# A helical minibinder against ribosome-binding factor A

The target is ribosome-binding factor A from Chloroflexota, a protein that helps the small ribosomal subunit mature.

Target sequence: MDDRRIKKINDLLQEELGWLITTELKDPRLSLLLTVTKVISNKDLKSAKIMVSVMGSPEEQQNAIKALNDASGYIHNELKSKIRLRYLPYLKFLLDDSIDNLINLPNTAD

Starting design: SSRAERILRLLEEIKEKNASLRERLKKVKEKMEKGEDEEENRKKMRELRKENREIHKEFIKLIAQ

A model of the two together, with the target as the first chain:
């Protein structure tokens, strides 16, 4: 599969995941402002890393990522019904911490 | 820093837009589950999806600075 097709799939996944998380997942750990920042599929489309930024404390961020990964089977099944792909990659959600780099001023005493 | 304060203010604005969207989305979904005003609510759902996309674009753009 060529790189242009993979990019189109990644863009589609990013859009559909963002909407699905907003509309279908009711876990309270996911009530924070969060967004899918990047989708990285491998070339055979068996797996994809989903980078997610979460506005919250480090604990809240980790809890949100755990909630997404706990729900990954449900998310995969819901995406299959909405996306016309022959193969839908299995999803691993990872924290994108770039928001913390922008706004956190480390305080070593805390 | 004044840069960090500006970023936090913009993030709070995005957070407020997101909360408003989610509240409106909940109301539309409840009406659609009851079968009320289906065409009107489908139109509202498409508009909410467009708004959601714009909110997340703003968020991504801000954190990419």
């Amino acid at each position: 599969m060529d790189d242009r097709r993979i990019k189109k799939i990644n863009d589609l996944l990013q859009e559909e995941l963002g909407w699905l998380i907003t509309t279908e997942l009711k876990d309270p750990r996911l009530s924070l402002l969060l967004t899918v920042t990047k989708v990285i599929s491998n070339k055979d489309l068996k797996s994809a890393k989903i980078m997610v930024s979460v506005m919250g404390s480090p604990e809240e961020q980790q809890n949100a990522i755990k909630a997404l990964n706990d729900a990954s089977g449900y998310i995969h099944n819901e995406l299959k019904s909405k996306i016309r792909l022959r193969y839908l990659p299995y999803l691993k959600f990872l924290l994108d911490d770039s928001i913390d780099n922008l706004i956190n001023l480390p305080n070593t005493a805390d | 820093s004044s840069r960090a304060e500006r970023i936090l203010r913009l993030l709070e604005e995005i957070k407020e837009k997101n909360a408003s969207l989610r509240e409106r989305l909940k109301k539309v979904k409840e009406k659609m589950e009851k079968g009320e005003d289906e065409e009107e609510n489908r139109k509202k759902m498409r508009e909410l999806r467009k708004e959601n996309r714009e909110i997340h674009k703003e968020f991504i753009k801000l954190i990419a600075q």

The 65-residue binder lays two helices across the target. On helix 1, Ile7, Leu8 and Leu11 meet a hydrophobic patch of target Met55, Ile99, Leu102 and Ile103, while Leu25 rests on target Trp19 and Thr23. On helix 2, Arg49 and Arg53 face target Glu15 and Glu16, and His56 and Phe59 lie against the target strand around Leu34 and Thr35.

All structures and binding outcomes here come from computation, not measurement. Each round changes the incumbent, the best design so far, and is compared with it.

## The central strand and its flanks

Round 1 is R22N/L25Y/F59K. Binder Arg22 grazes target Thr22, Leu30 and Ser31, Leu25 contacts target Trp19 and Thr23, and Phe59 covers target Leu33, Leu34, Thr35 and Ile99. Predicted affinity turns out far lower, and the variant cannot be placed reliably. Burying lysine on a hydrophobic surface is a plausible cost, though the other changes may contribute.

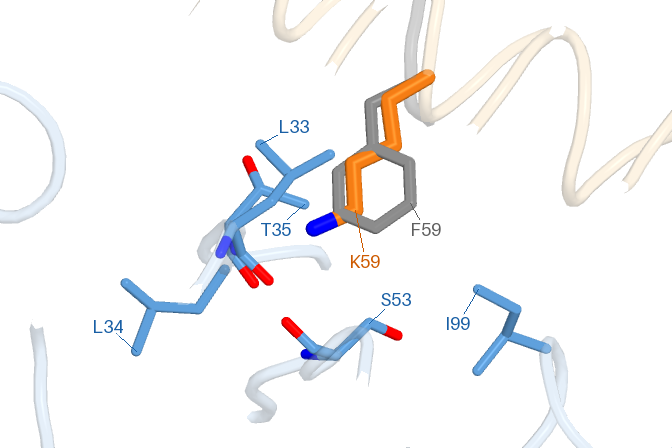
F59K, laid onto the earlier pose near target Leu33, Leu34, Thr35 and Ile99, with the old side chain gray, the new one orange and target residues blue. Each close-up shows one of several predicted models, with close polar atoms joined by dashes; the text counts only contacts that most of the models share.

Round 2 is R49E/F59M/Q65V. Binder Arg49 forms salt bridges with target Glu15 and Glu16 and leans on Trp19, Phe59 covers the strand, and Gln65 brushes target Leu102. Here's the takeaway: predicted binding holds steady, and the starting design stays. Met59 retains most of the phenylalanine's contacts. Glu49 sits near the like charge of target Glu16 but still touches Trp19, so the salt bridges appear dispensable in this combination.

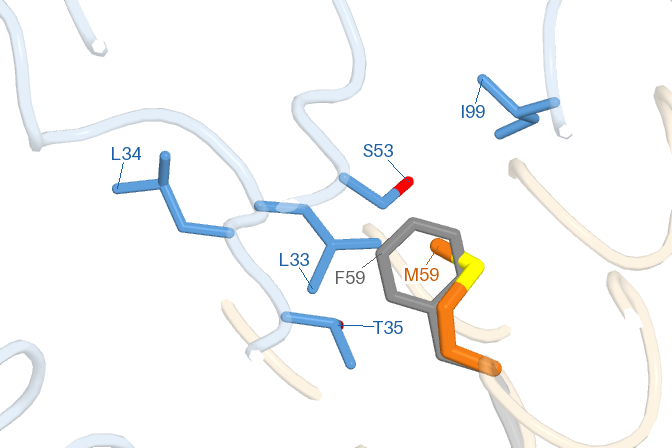
F59M beside target Leu33, Leu34, Thr35 and Ile99.

Round 3 is R3I/L48A/I60L. Binder Arg3 and Leu48 lightly touch target Leu102 and Trp19 respectively, and Ile60 rests on target Thr37. The short version: predicted binding is much worse. No dependable pose emerges, and these modest contacts do not explain why.

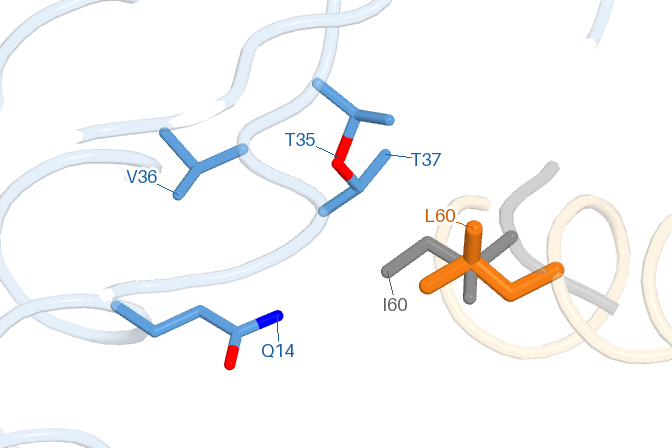
I60L, laid onto the earlier pose near target Thr35, Val36 and Thr37.

## The ends of the binder

Round 4 is A4K, at a binder position with no lasting target contact. Modelled affinity turns out higher, and this becomes the incumbent. Lys4 just reaches target Ile103 and Asn107. Binder Ser1 also meets Asn107 and Asn52 hydrogen-bonds to target Thr22, while contacts with target Leu33 and Leu34 thin out. The longer side chain may help seat helix 1 against the target's C-terminal region.

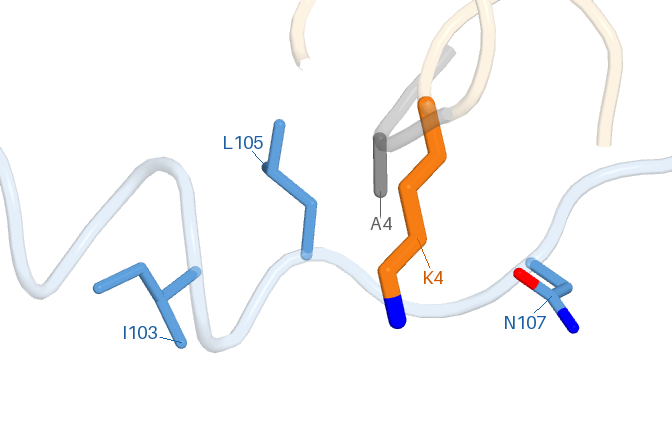
A4K beside target Ile103, Leu105 and Asn107.

Round 5 is R49K/L62F/Q65V. Binder Arg49 pairs with target Glu15 and Glu16, while Leu62 and Gln65 skim target Leu102. The takeaway is that predicted binding deteriorates. Phe62 sits more fully on Leu102, but Lys49 loses the bridge to Glu15, and binder Ser1 leaves target Asn107. Since round 2 tolerates losing the bridges, charge pairing alone is an unlikely explanation.

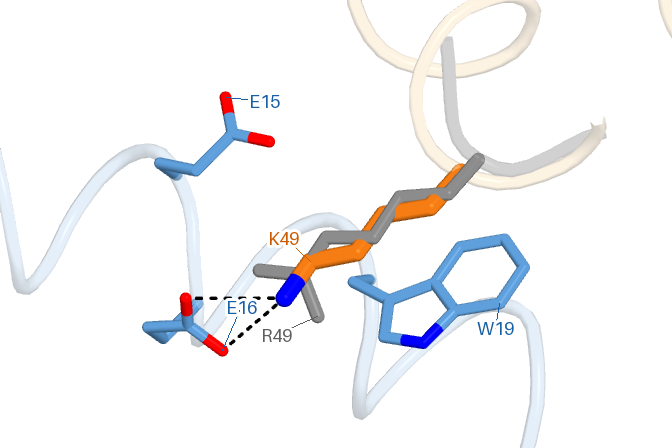
R49K beside target Glu15, Glu16 and Trp19.

## Helix 2, between target Trp19 and Thr35

Round 6 is N52W. Binder Asn52 touches target Trp19 and hydrogen-bonds to Thr22. In short, modelled binding is about the same, and the incumbent stays. The pose shifts, however: Trp52 lies on target Leu33 to Thr35, Ser53 to Met55 and Ile99, bonding to the Ser53 backbone. The large ring may not fit the original arrangement with its present neighbours.

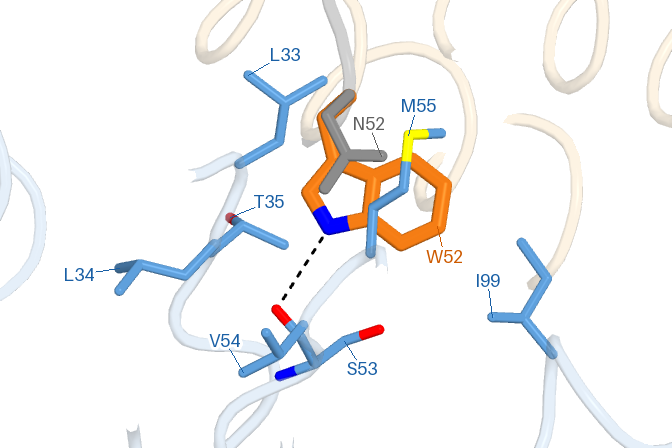
N52W near target Leu33, Thr35, Ser53, Met55 and Ile99, with the old binder laid onto the new pose.

Round 7 is H56Y. Binder His56 hydrogen-bonds to target Thr35 and the Leu34 backbone. Computed affinity comes out far lower. Tyr56 gives up those bonds for one to the backbone of target Gly18, and binder Asn52 loses target Thr22. Tyrosine is probably too long to bond with the strand from here.

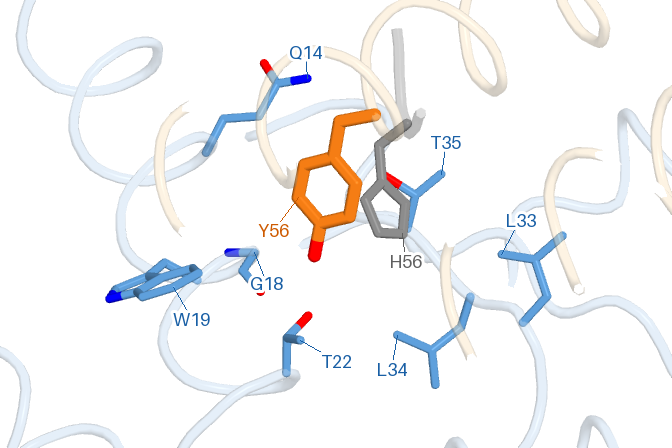
H56Y among target Gly18, Thr22, Leu34 and Thr35.

Round 8 is L48F, where the binder's leucine only grazes target Trp19. The takeaway: expected binding holds steady, and the change is not kept. Phe48 makes fuller contact with Trp19 and binder Lys29 gains a salt bridge to target Glu24, but small losses elsewhere may offset this.

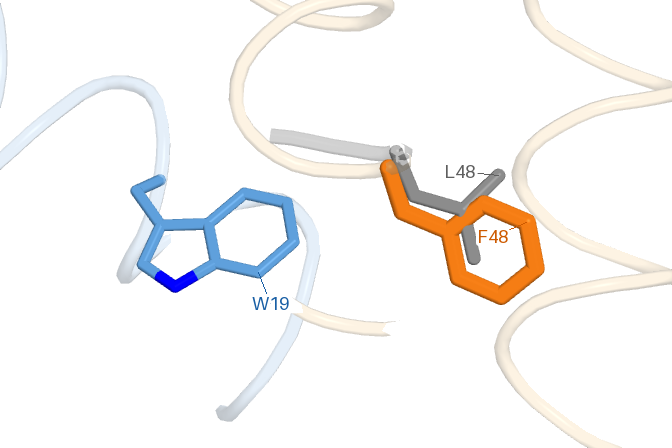
L48F beside target Trp19.

Round 9 is R49V, replacing the binder arginine that spans target Glu15, Glu16 and Trp19. The short version is that predicted binding is much weaker, with no trustworthy pose. Given that glutamate is tolerated in round 2, valine's trouble may be its short reach toward Trp19, or its branched shape, which suits helices poorly.

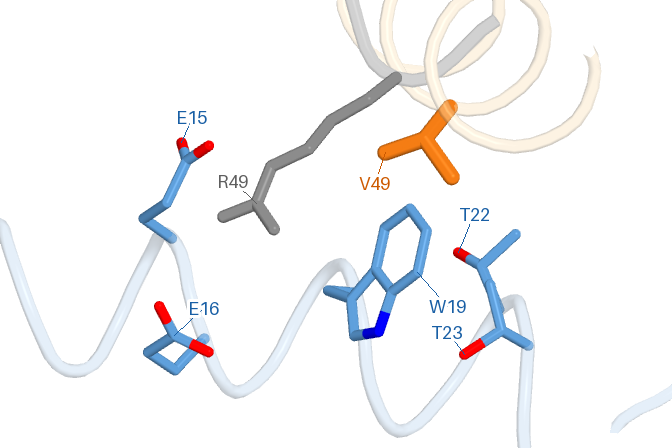
R49V near target Glu15, Glu16 and Trp19.

Round 10 is L48F/N52W/H56Q. Binder Leu48 brushes target Trp19, Asn52 meets target Trp19 and Thr22, and His56 bonds to target Leu34 and Thr35. Predicted affinity turns out higher, and all three changes enter the incumbent. Trp52 now lies across target Glu15, Gly18, Trp19 and Thr22, keeping the Thr22 hydrogen bond. Gln56 preserves the bonds to the strand, and Phe48 touches Trp19 only lightly. Neither L48F nor N52W helps alone, so flexible glutamine may make room for the tryptophan, although H56Q is never tested by itself.

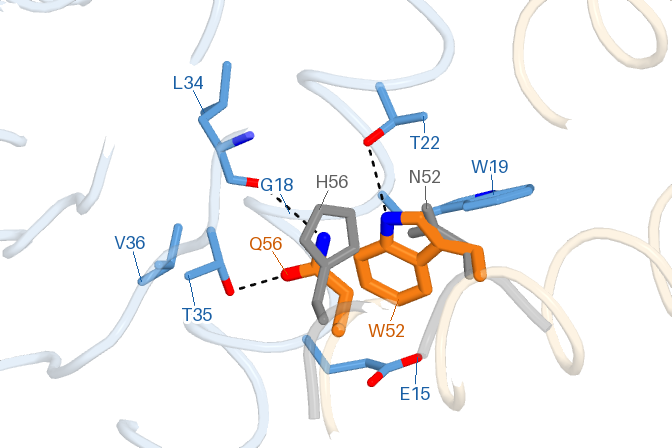
N52W/H56Q beside target Glu15, Gly18, Trp19, Thr22, Leu34 and Thr35.

## Across both helices

Round 11 is L25I/E38P/L62V. Binder Leu25 now rests on target Thr23, Glu38 has no steady partner, and Leu62 skims target Leu102. Here's the takeaway: modelled binding improves, and the trio is carried forward. Ile25 reaches target Trp19 as well as Thr23, Val62 remains marginal, and Pro38 stays off the target. Better cover of Trp19 or a stiffer start to helix 2 could be responsible.

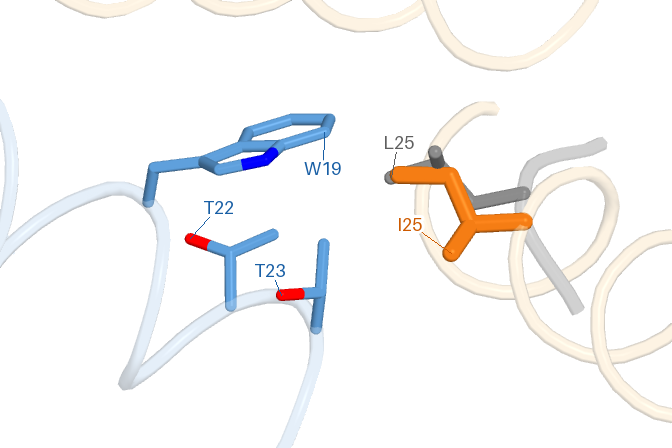
L25I beside target Trp19, Thr22 and Thr23.

Round 12 is R22E/Q56H/F59L. Binder Arg22 by now hydrogen-bonds to the backbone of target Thr22 and Leu30, Gln56 bonds to the strand, and Phe59 covers target Leu33 to Thr35 and Ile99. In brief, binding is expected to be far worse, and the pose is uncertain. Glutamate cannot donate arginine's hydrogen bonds, histidine may crowd binder Trp52, and leucine covers less surface. Their effects cannot be separated.

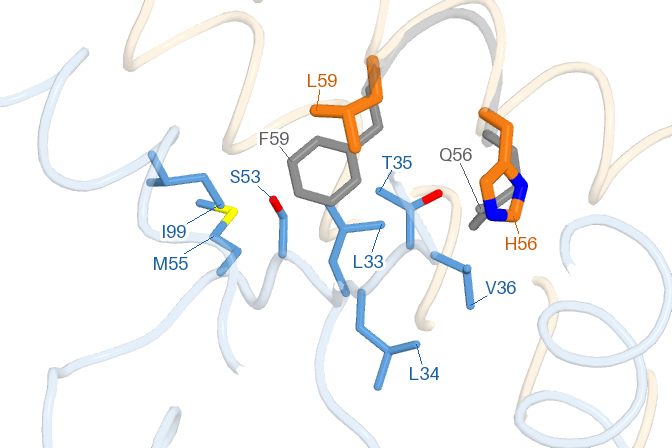
Q56H/F59L, laid onto the earlier pose near target Leu33, Leu34, Thr35 and Ile99.

Round 13 is R49W/W52N/Q56Y. Binder Arg49 and Trp52 both contact target Glu15 and Trp19, and Gln56 holds target Leu34 and Thr35. Computed affinity drops sharply, leaving no credible placement. Tyr56 is already costly alone in round 7, and removing the ring at 52 may compound the damage.

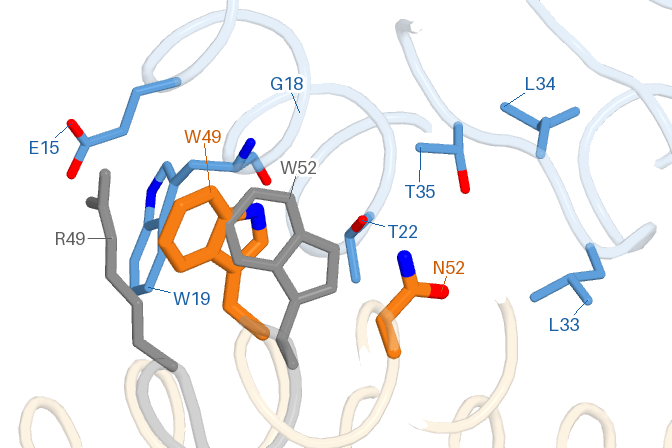
R49W/W52N near target Glu15, Gly18, Trp19 and Thr22.

Round 14 is R22K/R53H/I63M. Binder Arg22 bonds to the backbone of target Thr22 and Leu30, Arg53 pairs with target Glu15, and Ile63 touches target Ile99. The takeaway: predicted binding deteriorates. Lys22 keeps only the Leu30 bond, His53 trades the salt bridge for a hydrogen bond, and Met63 adds target Ser53. The weaker polar pairing may outweigh that added contact.

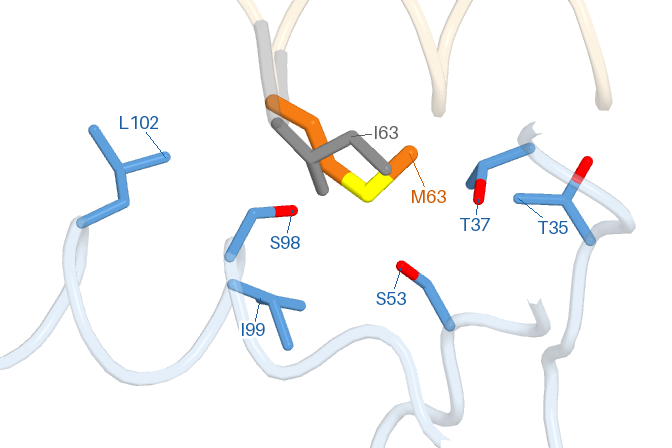
I63M near target Ser53, Ile99 and Leu102.

Round 15 is I25L/W52I/F59L. Binder Ile25 and Trp52 flank target Trp19, while Phe59 lies over the strand. The short version: modelled binding is much poorer, without a reliable pose. Leu25 serves in earlier incumbents, so suspicion falls on replacing both aromatic rings with smaller side chains.

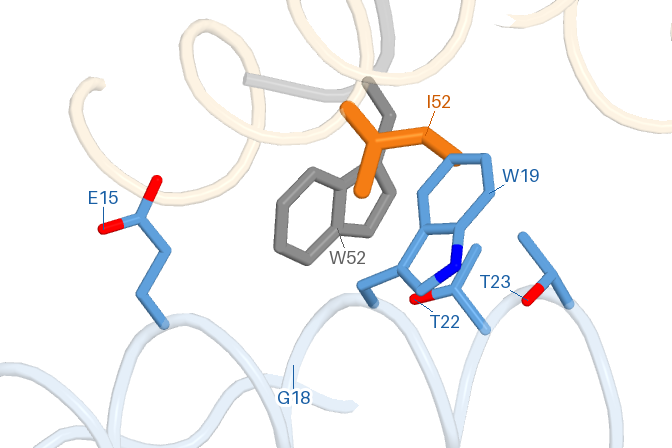
W52I near target Glu15, Gly18, Trp19 and Thr22.

## The Met55 patch and the Leu33 region

Round 16 is L11F/E12R/I63T. Binder Leu11 rests on target Met55, Glu12 grazes it, and Ile63 touches target Ile99. Expected affinity turns out lower. Phe11 extends to target Ile99 and Ile103, and Arg12 and Thr63 keep their predecessors' partners, but binder Lys4 loses the backbone hydrogen bond it now makes to Ile103. The ring may nudge helix 1 aside, or threonine may be too polar beside Ile99.

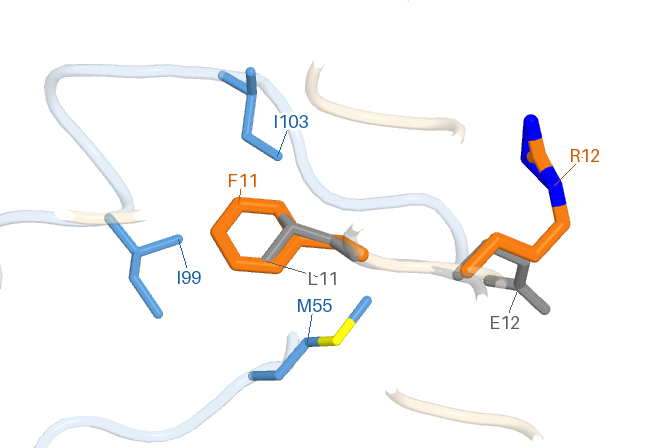
L11F/E12R beside target Met55, Ile99 and Ile103.

Round 17 is N18A/R49Q/Q56N. Binder Asn18 touches target Leu33, Arg49 meets target Glu15, Glu16 and Trp19, and Gln56 bonds to target Leu34 and Thr35. The takeaway is a large predicted loss of binding. The binder settles elsewhere, with Ala18 on target Ile103, Gln49 at target Thr22, Leu33 and Leu34, and Asn56 bonded to target Ser53. Shortening these side chains together probably removes contacts that fix its position.

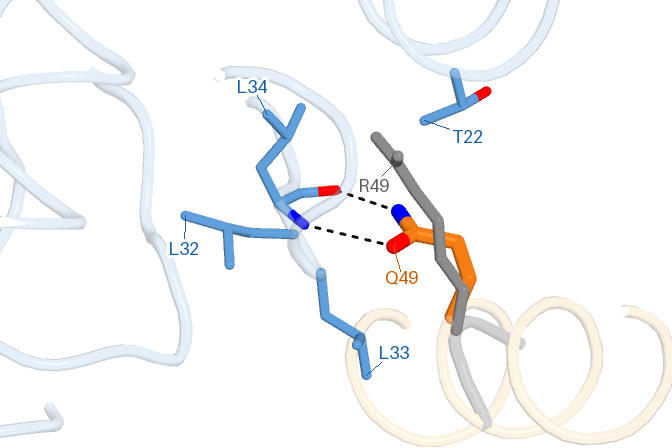
R49Q near target Thr22, Leu33 and Leu34, with the old binder laid onto the new pose.

## Helix 1 beside target Thr22

Round 18 is R22K alone. Binder Arg22 bonds to the backbone of target Thr22 and Leu30 and leans on Ser31. In short, computed binding is about the same, and arginine stays. Lys22 retains the Leu30 bond, while binder Gln56 loses its bond to target Leu34. A long, positive donor seems sufficient, which points to R53H or I63M for the loss in round 14.

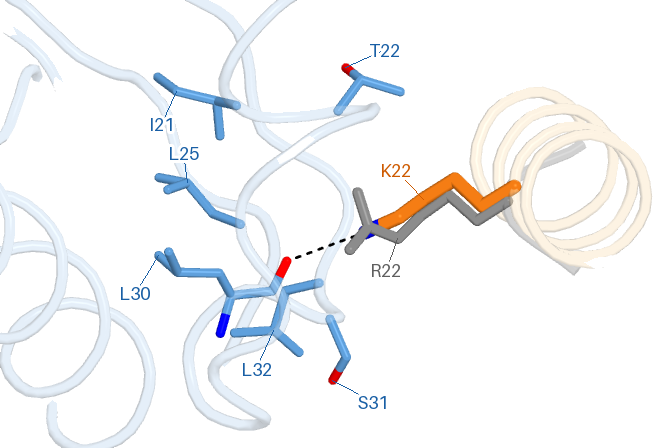
R22K near target Thr22, Leu30 and Ser31.

Round 19 is I25F, where the binder's isoleucine sits against target Trp19 and Thr23. Predicted affinity turns out far lower, and no convincing complex forms. The space probably fits leucine or isoleucine but not a ring, consistent with the Tyr25 variant in round 1.

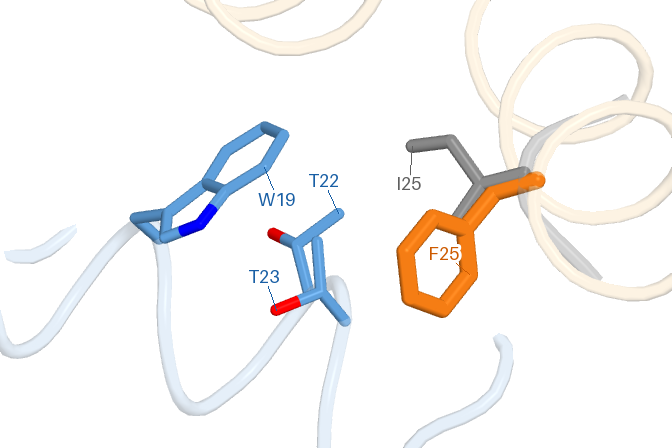
I25F near target Trp19, Thr22 and Thr23.

## What the target wants

The best design comes from round 11 and carries A4K/L25I/E38P/L48F/N52W/H56Q/L62V. It is predicted to bind far better than the start, with a confidently modelled interface.

Final design: SSRKERILRLLEEIKEKNASLRERIKKVKEKMEKGEDPEENRKKMREFRKEWREIQKEFIKVIAQ

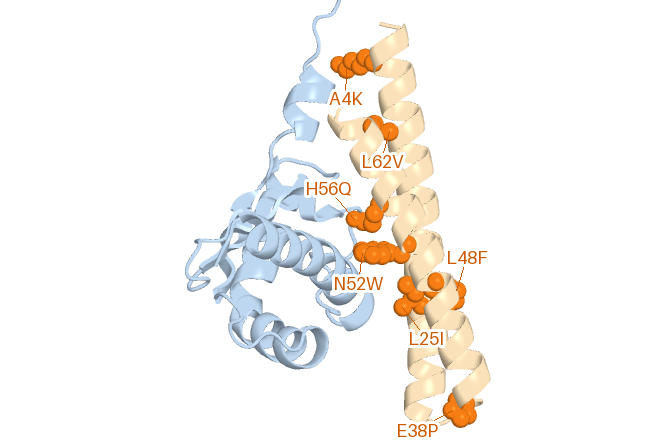
The final complex, with the target pale blue, the binder pale orange and side chains that differ from the start as orange spheres.

Around target Trp19, the predictions favor a compact aliphatic residue at binder position 25, arginine at 49, and tryptophan at 52 in the company of Phe48 and Gln56. Position 56 needs a hydrogen-bonding side chain of the right reach for target Leu34 and Thr35. Position 59 favors a sizeable hydrophobe over target Leu33 and Ile99: phenylalanine, or possibly methionine.

At the edges, the models favor Lys4 near target Ile103, arginine or lysine at 22 for the Leu30 backbone and, less certainly, Arg53 opposite target Glu15. Binder Ile7, Leu8, Leu11 and Ile63 supply aliphatic cover for target Met55, Ile99, Leu102 and Ile103.

The clearest things to avoid are Phe25, Val49 and Tyr56, each predicted to be very costly alone. Lysine or leucine at 59 is also suspect, though seen only alongside other changes.